# A nanobody against a Bordetella monooxygenase

This site on the antibiotic biosynthesis monooxygenase from Bordetella poses a mixed chemical problem. A binder must cover greasy side chains on helices and a loop, while accommodating nearby charges and the polar backbone of a strand.

Target sequence: MALHVIASFAARPESFKQVRELLISLIEPIRQDPGCIQCDLVTSADRPLELLFVEQWRGAPELERHLADPGIASVVQQAAPMLARPFSLERFTPVG

Starting nanobody (VHH): EVQLVESGGGLVQAGGSLRLSCVASGITISGILMAWYRQPPGNERDWVATILLKNTYYADSVKGRFTVSRDNAKNTLYLQMNSLEPEDTATYYCWDSQYKIWGQGTLVTVSS

All structures and changes in binding here are computed, and none has been confirmed by measurement. Numbering is sequential along each chain and follows no antibody scheme. Every mutation is in the binder, and each trial is compared with the running best, initially the starting nanobody.

## Trial 1: L52V and K54G

In the binder's CDR2, L52 rests against target L67, while K54 has no lasting contact. Would L52V with K54G be a step backward?

Prediction: Yes, binding worsens, and the starting design stays. The variant has no reliable pose. Valine may reach target L67 less well in this setting, but neither mutation is tested alone here.

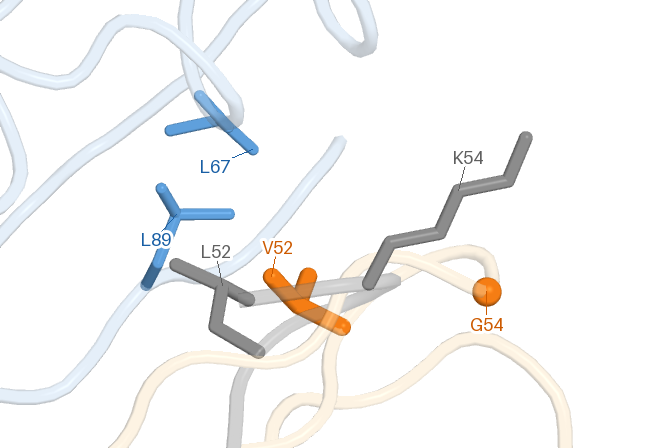
L52V and K54G near target L67 and L89, with old side chains gray, new ones orange and target residues blue. Dashes in these pictures mark polar contacts in a single prediction; the text goes by what most predictions agree on, which may be fewer bonds.

## Trial 2: L53Y and Y57E

Also in CDR2, L53 lies against target E64, and Y57 covers target A73 and V76. What would you expect from L53Y with Y57E?

Prediction: Expect weaker binding, so the pair is dropped. No dependable pose emerges. Glutamate probably suits that nonpolar helix surface poorly, though the bulkier Y53 could also contribute.

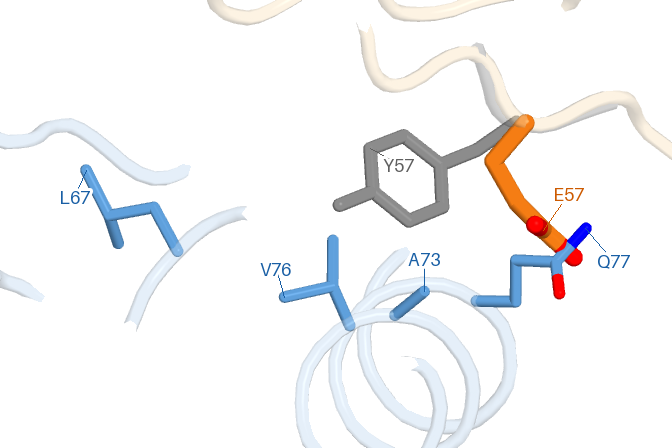
Y57E, laid onto the earlier pose, near target L67, A73, V76 and Q77.

## Trial 3: S97I

CDR3 residue S97 grazes the target strand at S88, L89 and E90. What does S97I do to predicted affinity?

Prediction: It lowers it, and serine stays. The variant's placement is uncertain. Isoleucine is branched and has no hydroxyl, so it may fit badly beside the polar strand backbone.

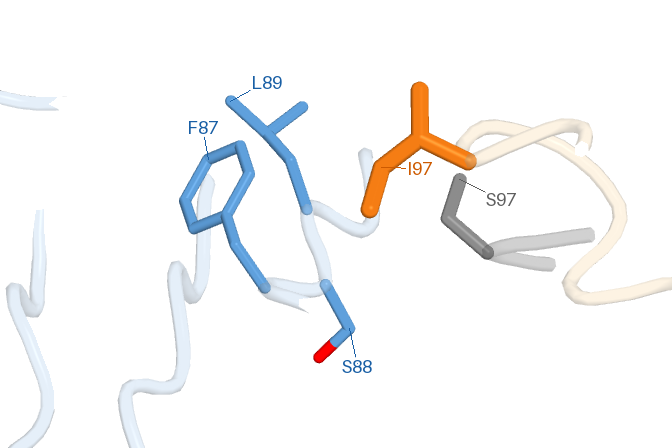
S97I beside target F87, S88 and L89.

## Trial 4: I32T, T50V and L53M

I32 in CDR1 has no steady partner. In CDR2, T50 meets target F87 and L53 meets target E64. After I32T, T50V and L53M, does predicted binding go down?

Prediction: No, it goes up, and this becomes the running best. T32 brushes target R91, V50 stays on F87, and M53 spans target E64, L67 and A68. Binder Y57 gains a hydrogen bond to the target's P70 backbone and contact with S74. Binder Q98 bonds to target R91, while N55 loses its packing on target A68. Methionine's flexible reach plausibly helps, but the three mutations cannot be separated here.

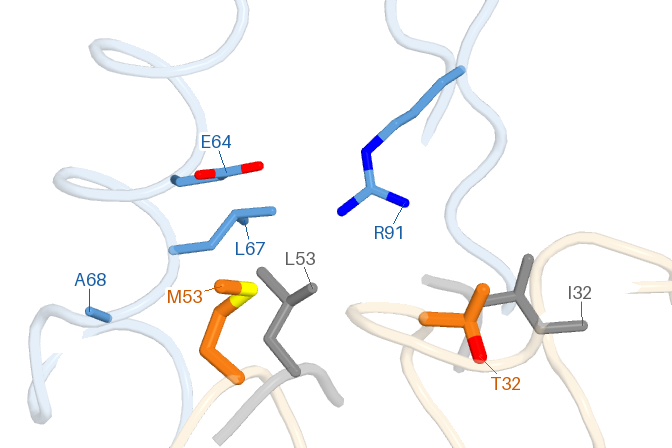
L53M and I32T with target E64, L67, A68 and R91.

## Trial 5: L33R and L52P

L33 in CDR1 sits on target F87, and L52 on target L67. Does L33R with L52P undermine what the running best does well?

Prediction: Yes, severely, and both are discarded. No credible pose is found. Arginine brings charge to a greasy patch and proline may distort CDR2, so either could be responsible.

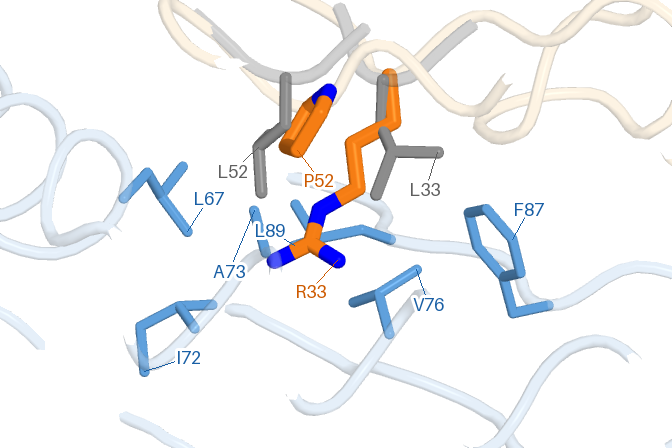
L33R and L52P, laid onto the earlier pose, near target L67, V76, F87 and L89.

## Trial 6: L52F and Y57L

L52 contacts target L67. Y57 now bonds to the target's P70 backbone and lies against A73, S74 and Q77. Would L52F with Y57L be a step backward?

Prediction: Yes, binding worsens, and neither is kept. The pose is unresolved. Leucine lacks tyrosine's ring and hydroxyl, and phenylalanine may crowd position 52, which suggests that nonpolar character alone is insufficient.

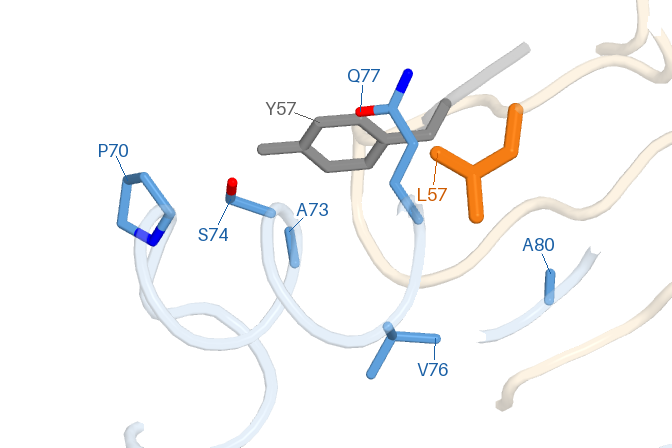
Y57L near target P70, A73, S74 and Q77.

## Trial 7: N55F

N55 in CDR2 hydrogen-bonds to the target's A68 backbone and touches P70. What would you expect from N55F?

Prediction: Expect weaker binding, so asparagine remains. The variant finds no convincing placement. A large ring may simply be too bulky this close to the end of the target helix.

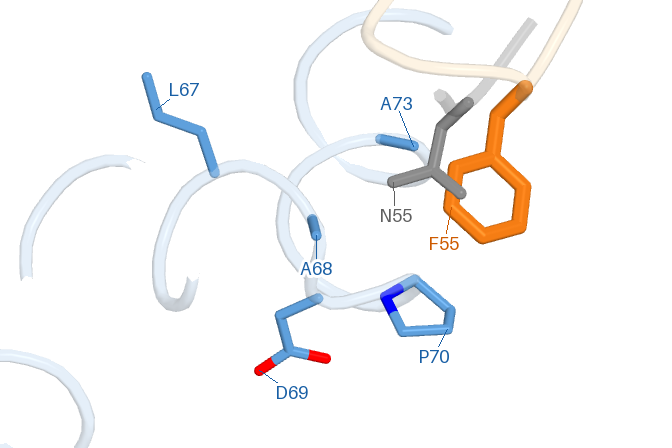
N55F near target L67, A68, D69 and P70.

## Trial 8: K54G

K54 still has no consistent contact with the target. What does K54G alone do to predicted affinity?

Prediction: It raises it greatly, giving a new running best. G54 has no steady contact either, although binder V50 gains one with target Q77. The contacts hardly explain so large a gain, but glycine may let CDR2 turn more comfortably. Trial 1 included the same mutation, so its partner or background probably mattered there.

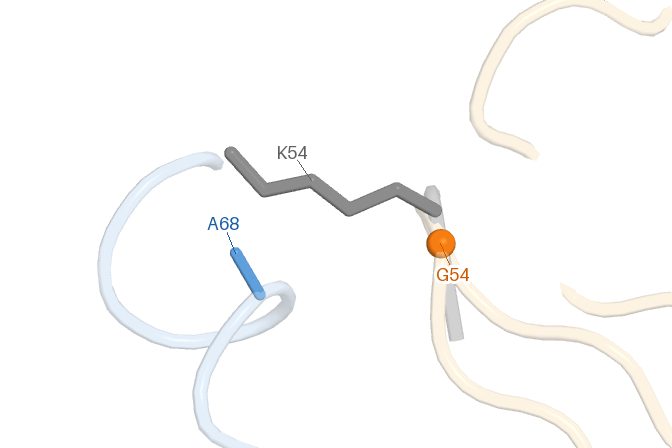
K54G near target A68.

## Trial 9: S30D

S30 in CDR1 makes no regular contact with the target. After S30D, does predicted binding go down?

Prediction: No, it goes up, and D30 is carried forward. Its backbone hydrogen-bonds to target R91, and the pose shifts. Binder L33 trades target V76 for S88, L52 trades target I72 for L89, M53 reaches target A60, and V50 leaves target Q77. A negative charge may be welcome near arginine, but no salt bridge appears, and the gain could come from the repositioning.

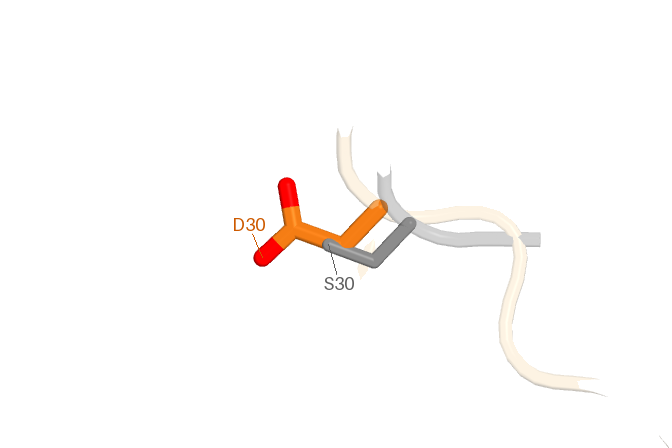
S30D, with the old binder laid onto the new pose and no target residue close enough to be drawn.

## Trial 10: M53L

M53 lies along target A60, L63 and E64. Does M53L undermine what the running best does well?

Prediction: Yes, by a wide margin, so methionine stays. L53 keeps target L63 and E64 but misses A60, and binder G54 loses a backbone hydrogen bond to E64. This single mutation suggests that methionine's longer, unbranched chain fits the helix better and helps seat the neighboring backbone.

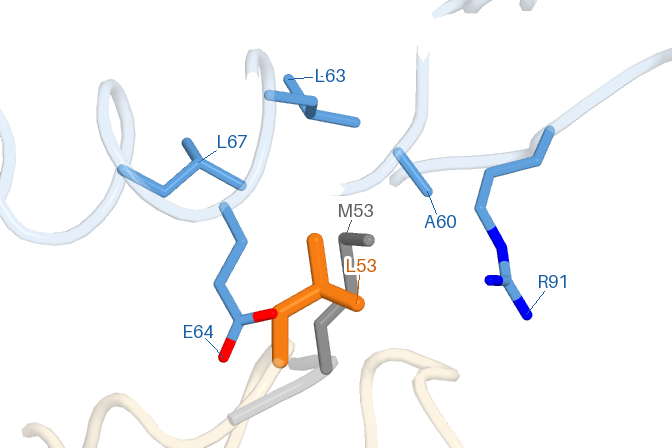
M53L against target A60, L63, E64 and L67.

## Trial 11: L33F, W95F and S97T

L33 covers target F87, S88 and L89. In CDR3, W95 rests on target P86, while S97 touches target S88 and bonds to the L89 backbone. Would L33F, W95F and S97T together be a step backward?

Prediction: Yes, a large one, and all are dropped. No trustworthy pose results. Each mutation preserves general chemistry but alters shape, hinting at a close fit here without identifying which matters.

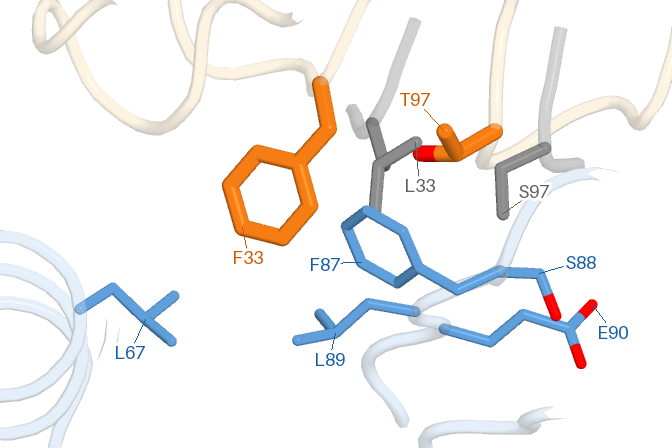
L33F and S97T near target F87, S88, L89 and E90.

## Trial 12: V50T and L52V

V50 contacts target F87, and L52 contacts target L67 and L89. What would you expect from V50T with L52V?

Prediction: Expect stronger binding, making this the running best. T50 keeps target F87, V52 keeps L67 but releases L89, and binder framework residue W47 gains F87. A smaller residue at 52 may let the surfaces settle together, though V50T could contribute. Given trial 1, valine's value seems to depend on context.

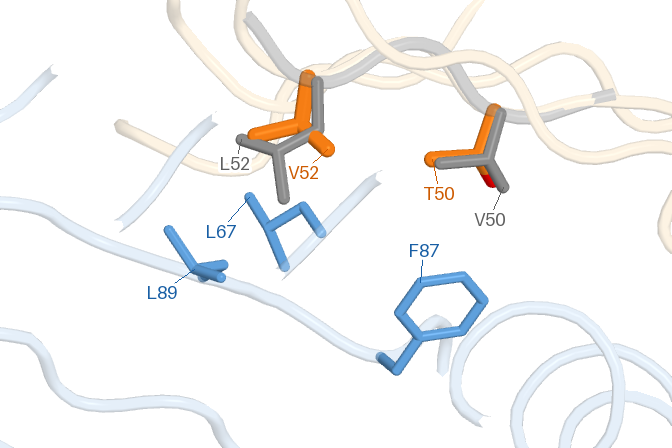
L52V and V50T with target L67, F87 and L89.

## Trial 13: D30N, G31L and S97R

D30 bonds through its backbone to target R91, which G31 in CDR1 only skims. S97 touches target S88 and bonds to the L89 backbone. What do D30N, G31L and S97R do to predicted affinity?

Prediction: They lower it sharply and are not kept. The binder cannot be placed with confidence. Arginine may overfill the space beside the strand, but the lost charge at 30 or added bulk at 31 could also matter.

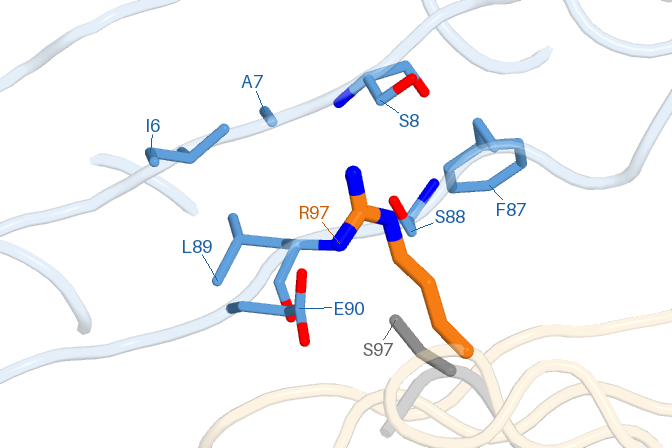
S97R, laid onto the earlier pose, near target F87, S88, L89 and E90.

## Trial 14: G31Y, T50M and W95F

G31 skims target R91, T50 meets target F87, and W95 spans target P86, F87 and S88. After G31Y, T50M and W95F, does predicted binding go down?

Prediction: Yes, steeply, and the running best stands. Y31 only brushes target E64, M50 adds target V76, and F95 retains just P86. Binder D30 loses its bond to target R91, L33 leaves target S88, and W47 leaves target V76. The smaller ring at 95 may cover too little, though the other mutations could also unseat the binder.

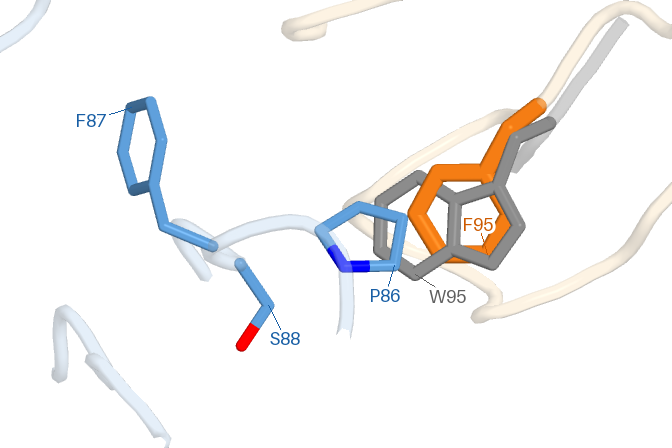
W95F against target P86, F87 and S88.

## Trial 15: L33S, Y57S and K100N

L33 covers target F87, S88 and L89. Y57 bonds to the target's L67 backbone and covers I72, A73 and V76. K100 in CDR3 forms a salt bridge with target E90. Do L33S, Y57S and K100N undermine the running best?

Prediction: Yes, heavily, so none is retained. There is no reliable pose. Two broad side chains and a charge disappear together, and any of these losses could be costly.

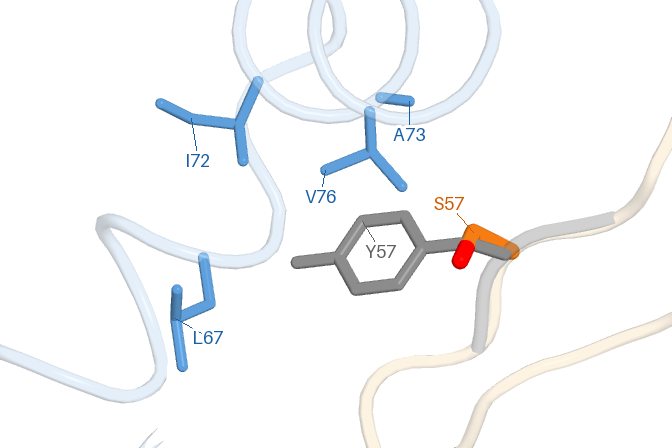
Y57S, laid onto the earlier pose, near target L67, I72, A73 and V76.

## Trial 16: T32I and N55A

T32 lightly touches target R91. N55 bonds to the target's backbone at E64 and A68 and rests against L67 and A68. Would T32I with N55A be a step backward?

Prediction: No, a step forward, and the new running best. I32 still grazes target R91, A55 keeps only L67, and binder M53 gains L67. Binder D30 loses its bond to target R91, W47 leaves target F87, and Y57 leaves target I72. These mostly lost contacts do not explain the gain. A small residue at 55 may fit more easily, consistent with trial 7, but T32I may contribute.

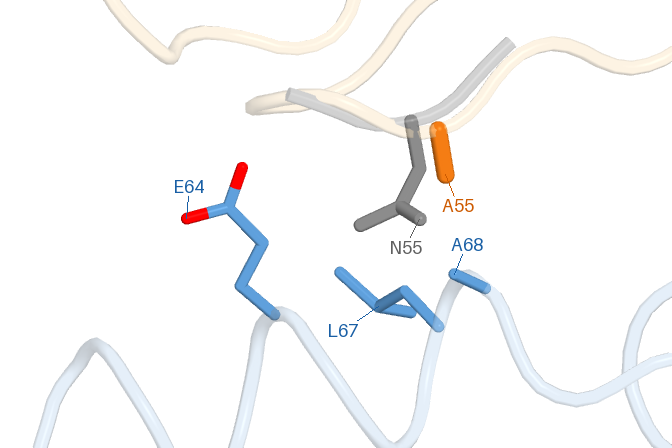
N55A near target E64, L67 and A68.

## Trial 17: M53K

M53 now spans target A60, L63, E64 and L67. What would you expect from M53K?

Prediction: Expect much weaker binding, so methionine remains. No clear pose emerges. Lysine is also long and flexible and could in principle pair with target E64, but its charge probably suits the otherwise nonpolar patch poorly.

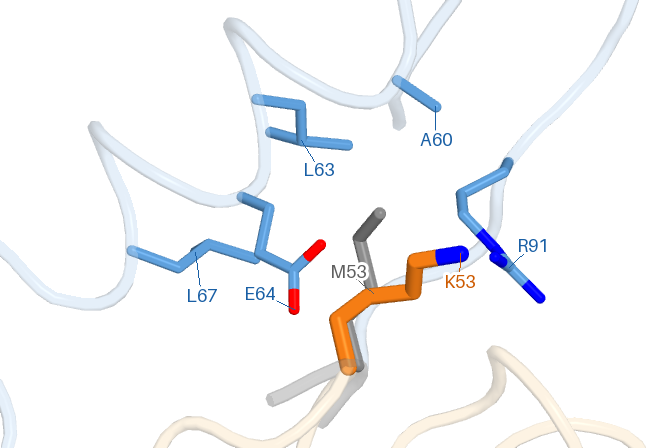
M53K, laid onto the earlier pose, near target A60, L63, E64 and L67.

## Trial 18: D30A and S97W

D30 now just grazes target R91, while S97 still touches target S88 and bonds to the L89 backbone. What does D30A with S97W do to predicted affinity?

Prediction: It lowers it greatly, and both are discarded. The pose is uncertain. Tryptophan probably crowds the strand, although removing the charge at 30 may also hurt.

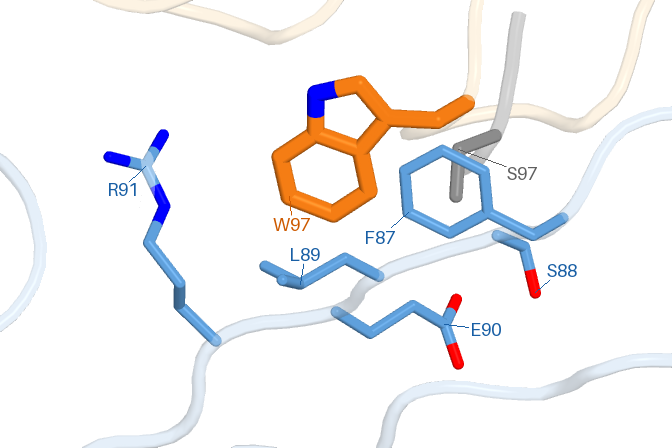
S97W near target F87, S88, L89, E90 and R91.

## The overall best design

The design from trial 16 is the best, with a confidently modelled interface and predicted binding far stronger than the start's. It carries S30D, L52V, L53M, K54G and N55A, while positions 32 and 50 have returned to their original residues.

Final sequence: EVQLVESGGGLVQAGGSLRLSCVASGITIDGILMAWYRQPPGNERDWVATIVMGATYYADSVKGRFTVSRDNAKNTLYLQMNSLEPEDTATYYCWDSQYKIWGQGTLVTVSS

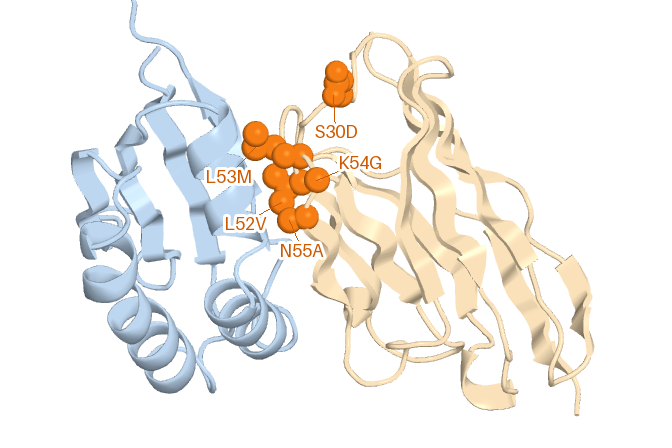
The final complex, with the target pale blue, the binder pale orange and side chains that differ from the start as orange spheres.

## What this target wants from a binder

Along the target helices, the predictions favor a long, flexible, uncharged side chain at binder position 53. Methionine covers target A60, L63, E64 and L67, and both leucine and lysine fare much worse. They favor compact neighbors: glycine at 54 and, with less direct evidence, V52 and A55 against target L67. Binder Y57 supplies a ring over target A73, V76 and Q77 and a hydrogen bond to the L67 backbone, while W47 covers target Q77, A80 and P81.

Around target P86 to L89, the predictions favor keeping nonpolar L33, compact T50 and the broad ring of W95, supported by framework residues Y37 and W102. Small, polar S97 bonds to the target strand, and every design replacing it fares worse. Binder E44 and K100 form salt bridges with target R12 and E90, though neither is tested alone. Aspartate is favored over serine at 30 despite its slight final contact.

The predictions argue against bulk at 55 and 97 and positive charge at 53. Because these mutations come only in combinations, they argue more tentatively against bulk at 31, proline or phenylalanine at 52, and replacing L33, Y57 or W95.